Our target is a bacterial protein containing a DUF3795 domain. The site is a patch of helices and loops rich in tryptophan, and the binder is a nanobody of 118 residues.

Here is the target: MDTGWLAACGLDCGPCEIRLAPADEVAARVVVDWFRSQGWLAEGEGMAQVLDRKMYCTGCLGSRETHWSADCWILTCCVDQRGHDNCAQCERFPCPRLVDWARQNEGYGAALARLQRLHAGSGMPPA

And here is the starting nanobody: EVQLVESGGGLVQPGGSLRLSCTASGMDLDDALMGWYRQAPGNQRELAATIFSGGRTLYADSVKGRFTISRDKNTVYLQMNSLKPEDTAVYYCHLLTIFSVPHYTHYWGQGTQVTVSS

Numbering runs sequentially along each chain, with no antibody scheme. At the outset, the nanobody's CDR1 lies by the target's Cys72 and Trp73, CDR2 follows the Trp68–Asp71 loop and reaches Trp40, and CDR3 covers Trp34 and Tyr108. Every structure and outcome we will see is computed, with nothing measured in a lab.

## Step 1: F99I

We begin in CDR3, where Phe99 rests against the target's Leu11, Asn105, Gly107 and Tyr108. With isoleucine there, predicted binding is stronger, making this the best design so far.

Ile99 keeps Leu11 and Tyr108, while the binder's Tyr104 loses its hydrogen bond to the target's Trp34. Since contacts are lost, the gain may reflect a better fit for a compact, branched side chain.

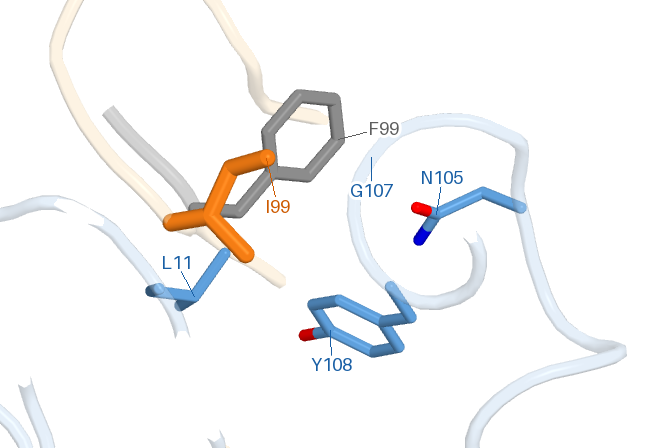
F99I beside the target's Leu11, Asn105, Gly107 and Tyr108, with the old side chain gray, the new one orange and the target blue. These views use one predicted model apiece and draw its polar contacts as dashes; the text follows the consensus of the predictions, so the two can differ.

## Step 2: S53H+L58W+L96M

The binder's Ser53 touches the target's Ser69 and hydrogen-bonds to the backbone of Ala70 and Asp71. Leu58 meets the target's Trp40 and Met55, and Leu96 its Trp34 and Trp40.

Predicted binding is far weaker, and no reliable pose emerges. Larger side chains may crowd the interface, but we cannot single one out.

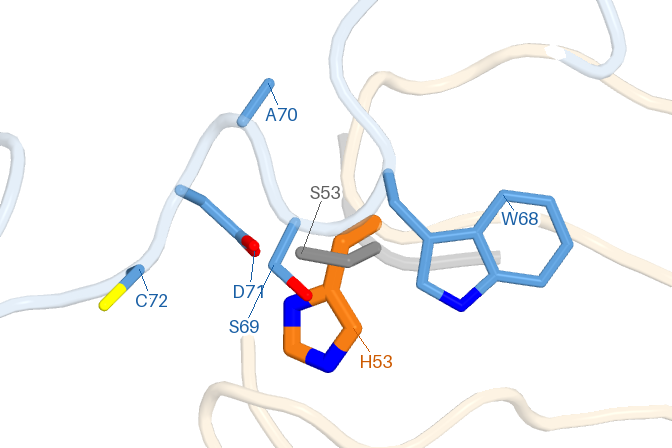
S53H beside the target's loop from Trp68 to Cys72.

## Step 3: D30P+T50R+G55L

Here the binder's Thr50 hydrogen-bonds to the target's Trp40. Asp30 only grazes the target's Asp71, Cys72, Trp73 and Arg97, and Gly55 just brushes Asp71. The replacements leave predicted binding much weaker.

Pro30 settles against Cys72 and Trp73, Arg50 contacts Trp40 without the hydrogen bond, and Leu55 finds no steady partner. The binder's Leu33 also loses Trp40, and Ser53 its bond to Asp71. A long, charged arginine may sit poorly against that tryptophan.

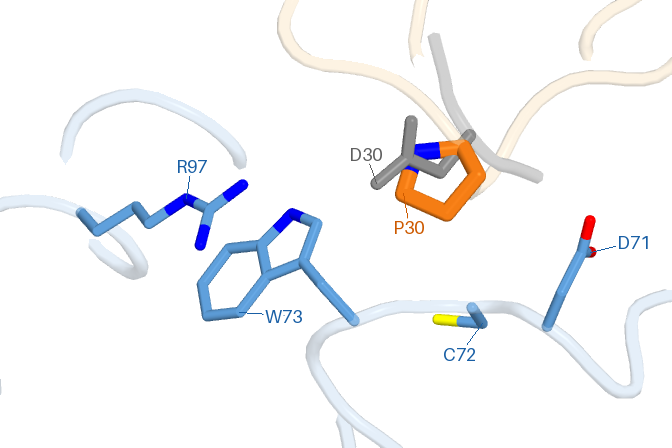
D30P with the target's Asp71, Cys72, Trp73 and Arg97.

## Step 4: F52I

In CDR2, Phe52 lies against the target's Trp40 and Trp68. Isoleucine gives weaker predicted binding.

Ile52 keeps Trp40 but trades Trp68 for Met55. Nearby, the binder's Thr50 and Ser53 lose hydrogen bonds, while Asp31 and Tyr37 gain them. Branching close to the backbone may fit this spot poorly.

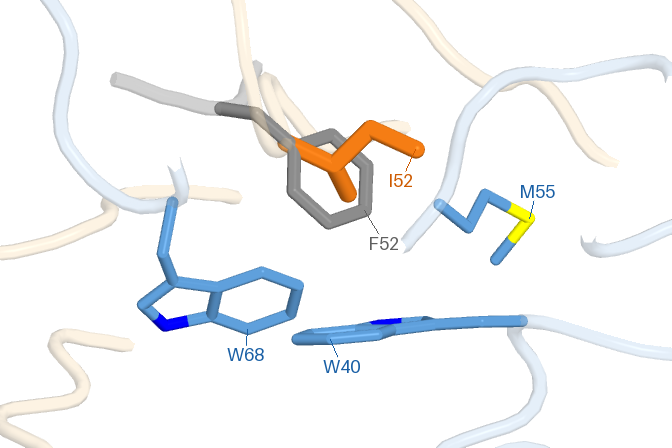
F52I among the target's Trp40, Met55 and Trp68.

## Step 5: F52L+G54I+R56N

Besides Phe52 on those tryptophans, this step changes Gly54, whose backbone hydrogen-bonds to the target's Asp71, and Arg56, which bonds to the target's Lys54 backbone.

Predicted binding becomes far weaker, with no trustworthy pose. Glycine permits backbone angles that isoleucine resists, so position 54 is one suspect.

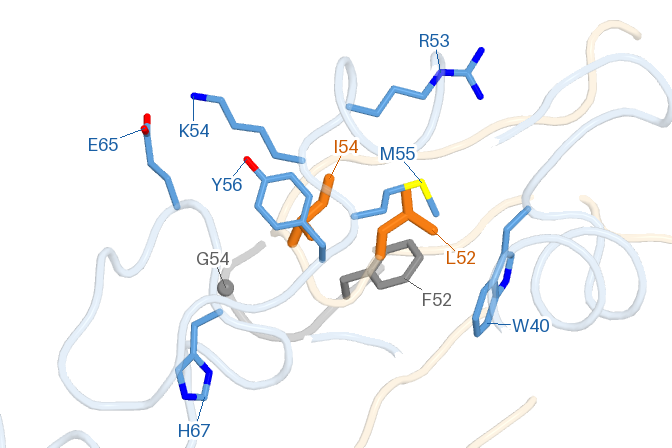
F52L+G54I, laid onto the earlier pose, near the target's Trp40, Lys54 and Met55.

## Step 6: I99Y

Back in CDR3, Ile99 contacts the target's Leu11 and Tyr108. Tyrosine makes predicted binding weaker.

The ring reaches the target's Asn105, Gly107 and Tyr108 but misses Leu11, and the binder's Tyr104 regains its bond to Trp34. Both aromatic residues have now trailed isoleucine, suggesting that this spot prefers a smaller aliphatic group.

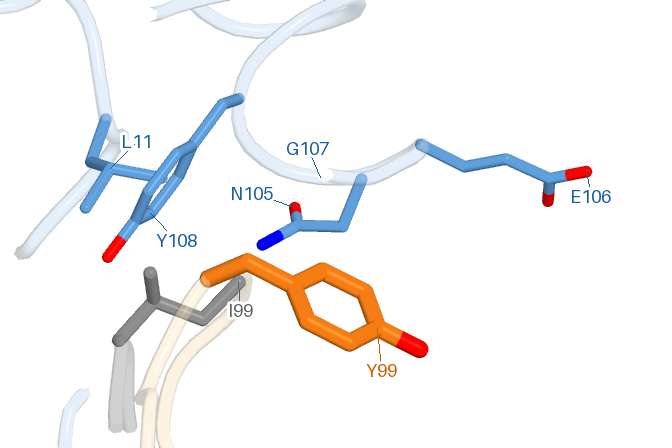
I99Y with the target's Leu11, Asn105, Gly107 and Tyr108.

## Step 7: F52W+G54D+R56K

Again we take the binder's Phe52, against the target's Trp40 and Trp68, along with Gly54 and Arg56, bonded to its Asp71 and Lys54. The result is much weaker predicted binding and no dependable pose.

Tryptophan may be too bulky, or the new aspartate may repel Asp71.

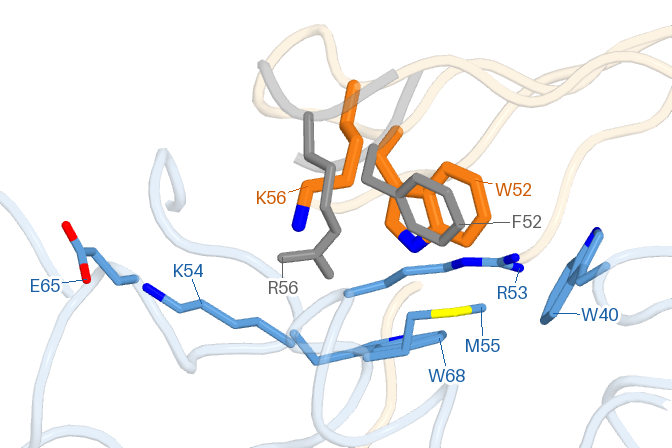
F52W+R56K near the target's Trp40, Lys54, Glu65 and Trp68.

## Step 8: L58F+L96P+S100T

The binder's Leu58 and Leu96 both lean on the target's Trp40, and also on Met55 and Trp34 respectively. Ser100 touches the target's Cys16. Predicted binding turns far weaker, and the pose is uncertain.

Proline could distort the base of CDR3, or a ring at 58 could crowd Trp40.

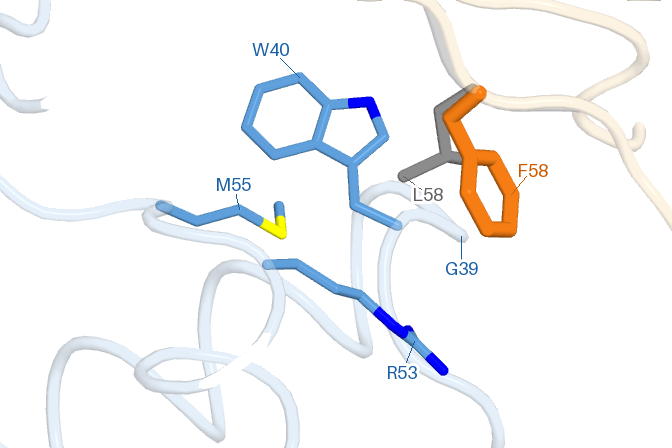
L58F, laid onto the earlier pose, with the target's Gly39, Trp40, Arg53 and Met55.

## Step 9: G54Y+G55P+V101A

The binder's Gly54 bonds to the target's Asp71, Gly55 skims it, and Val101 nestles against the target's Ile18 and Trp34. This combination gives weaker predicted binding.

Tyr54 loses the backbone bond, Pro55 has no lasting contact, and Ala101 touches the target's Cys16 instead. Either a stiffer CDR2 turn or lost hydrophobic contact in CDR3 could be responsible.

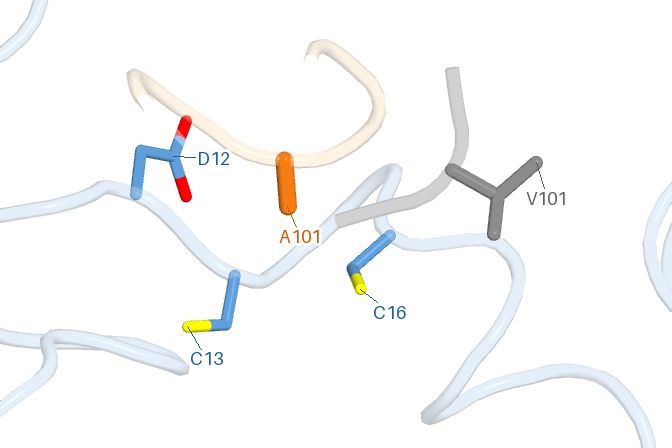
V101A near the target's Asp12, Cys13 and Cys16, with the old binder laid onto the new pose.

## Step 10: P102Y+T105Y+H106N

In CDR3, Pro102 and Thr105 have no steady partners, and His106 only grazes the target's Gln38. Predicted binding is stronger, and this becomes the best design so far.

Tyr102 reaches the target's Glu17 and Val30, Tyr105 meets the target's Asn105, and Asn106 makes no consistent contact. The binder's Asp31 gains a hydrogen bond to Trp101, while Thr50 loses its bond to Trp40 and Leu96 leaves Trp34. The rings plausibly help by covering unused surface, though the credit stays with the group.

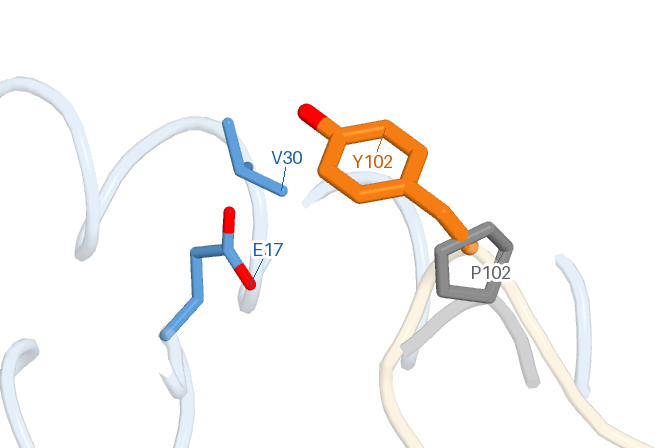
P102Y with the target's Glu17 and Val30.

## Step 11: Y105I

The binder's Tyr105 rests on the target's Asn105. With isoleucine, predicted binding is weaker.

That contact survives and the binder's Thr50 regains its bond to Trp40, but Ile99 loses the target's Leu11. Perhaps the broad ring holds CDR3 in place better.

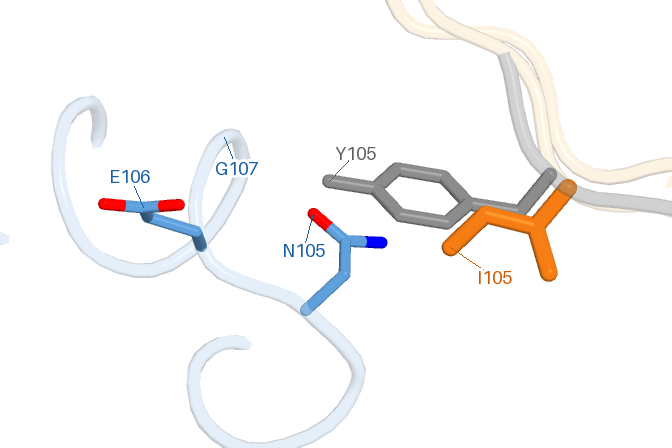
Y105I beside the target's Asn105, Glu106 and Gly107.

## Step 12: S53L

In CDR2, Ser53 touches the target's Ser69 and hydrogen-bonds to its Asp71 backbone. Weaker predicted binding follows the change to leucine.

Leu53 still touches Ser69 but cannot make the bond. A bulky, nonpolar group probably suits this polar stretch poorly.

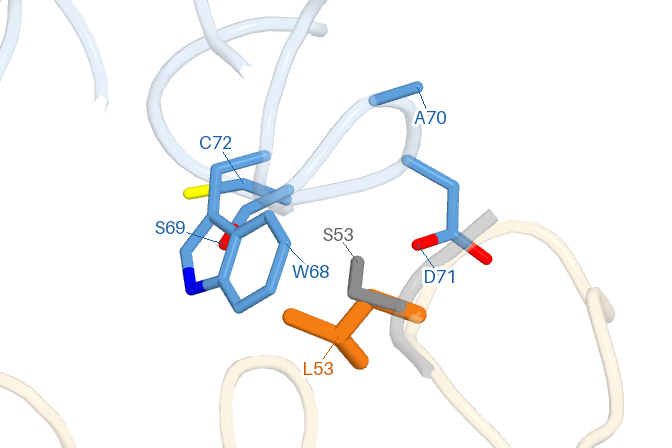
S53L against the target's Ser69, Ala70 and Asp71.

## Step 13: D31Y+S53N+Y102G

The binder's Asp31 touches the target's Cys72 and hydrogen-bonds to its Ser69, Trp101 and Tyr108. Ser53 meets the target's Ser69 and Asp71, and Tyr102 its Glu17 and Val30. Predicted binding comes out weaker.

Tyr31 contacts the target's Cys9, Cys72, Ile74, Trp101 and Tyr108, without the hydrogen bonds. Asn53 bonds to Ser69 instead of Asp71, and Gly102 hardly reaches Glu17. Any of these losses could contribute.

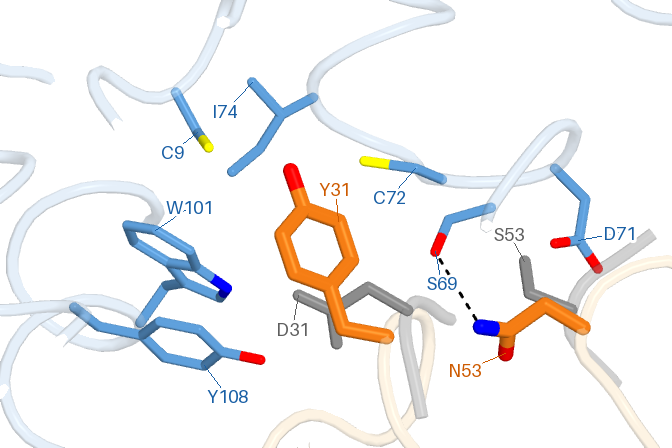
D31Y+S53N with the target's Ser69, Asp71, Cys72, Trp101 and Tyr108.

## Step 14: T50I+R56G+L96V

By now the binder's Thr50 only brushes the target's Trp40, while Leu96 rests on it. Arg56 bonds to the target's backbone at Arg53 and Lys54. Together, the replacements make predicted binding stronger, and we carry them forward.

Ile50 and Val96 both contact Trp40, and Gly56 has no steady partner. The binder's Ile98 gains Trp40 as Phe52 lets it go. Better hydrophobic fit around that ring may help, as may removing a positive charge near the target's Arg53 and Lys54.

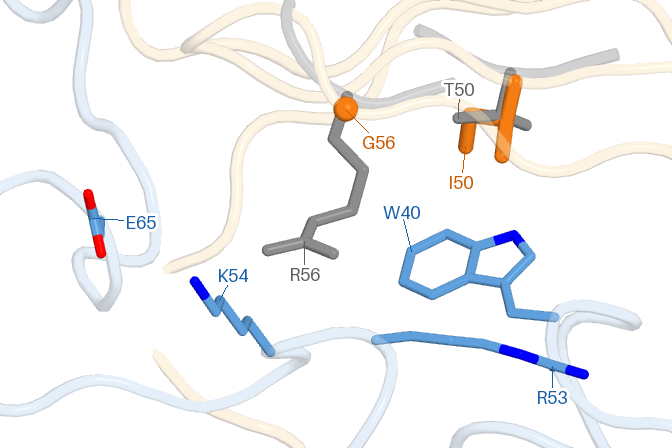
T50I+R56G with the target's Trp40, Arg53, Lys54 and Glu65.

## Step 15: F52L+S53N+G55Q

In CDR2, Phe52 now contacts the target's Trp68, Ser53 its Ser69 and Asp71, and Gly55 skims Asp71. Predicted binding is essentially unchanged, so we keep the best design so far.

Leu52 shifts to the target's Trp40 and Met55, Asn53 only grazes Lys54, His67 and Trp68, and Gln55 has no regular partner. The contacts don't explain the tie, but they suggest that neither the ring at 52 nor serine's hydrogen bond is indispensable.

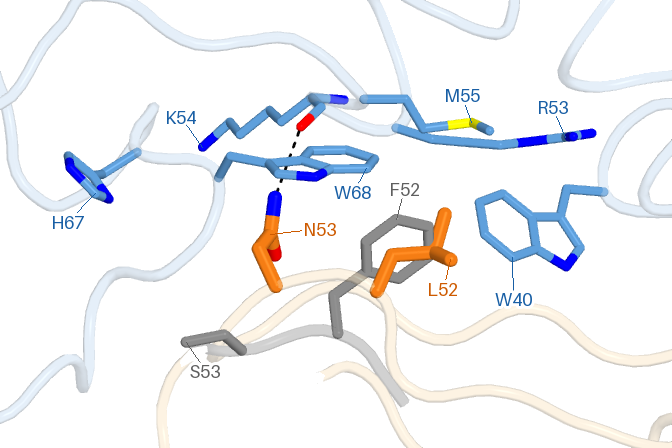
F52L+S53N near the target's Trp40, Met55 and Trp68, with the old binder laid onto the new pose.

## Step 16: I50V+S53T+Y102F

The binder's Ile50 sits on the target's Trp40, Ser53 on its Ser69 and Asp71, and Tyr102 on its Glu17. These conservative replacements give weaker predicted binding.

Val50 scarcely reaches Trp40, Thr53 bonds to the Trp68 backbone instead of Asp71, and Phe102 covers Glu17 and Val30. The binder's Val101 also loses Ile18, and Tyr104 its bond to Gln38. Thinner coverage of Trp40 is one possible cause.

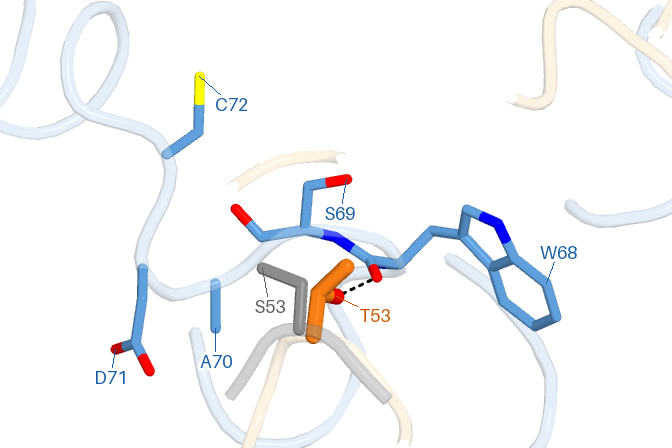
S53T along the target's loop from Trp68 to Cys72.

## What this target wants

The best design overall comes from step 14 and carries T50I+R56G+L96V+F99I+P102Y+T105Y+H106N. Its modelled interface is confident, and its predicted binding is far stronger than at the start.

Here is its sequence: EVQLVESGGGLVQPGGSLRLSCTASGMDLDDALMGWYRQAPGNQRELAAIIFSGGGTLYADSVKGRFTISRDKNTVYLQMNSLKPEDTAVYYCHLVTIISVYHYYNYWGQGTQVTVSS

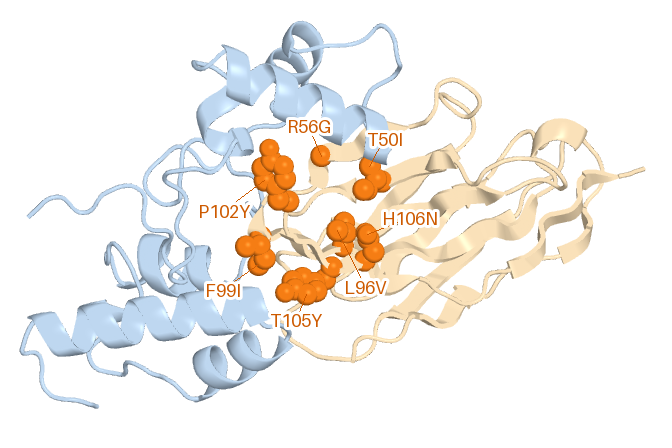
The whole final complex, with the target pale blue, the binder pale orange and the changed side chains as orange spheres.

The predictions favor aliphatic side chains around the target's Trp40, supplied by the binder's Leu33, Leu47, Ile50, Leu58, Val96 and Ile98. The binder's Ile98, Val101 and Tyr104 cover the target's Trp34, and Phe52 meets its Trp68. Single replacements support phenylalanine over isoleucine at binder position 52, isoleucine over the aromatics tried at 99, and tyrosine over isoleucine at 105. Tyrosine at 102 has support only as part of a group.

The favored design also keeps its polar anchors. The binder's Asp28 forms a salt bridge with the target's Arg97, Asp31 bonds to its Trp101 and Tyr108, and the small Ser53 and Gly54 bond to its Asp71.

As for what to avoid, the predictions count against leucine at binder position 53. More tentatively, because these changes came in groups, they disfavor replacing Gly54, or putting arginine at 50, a ring at 58 or proline at 96.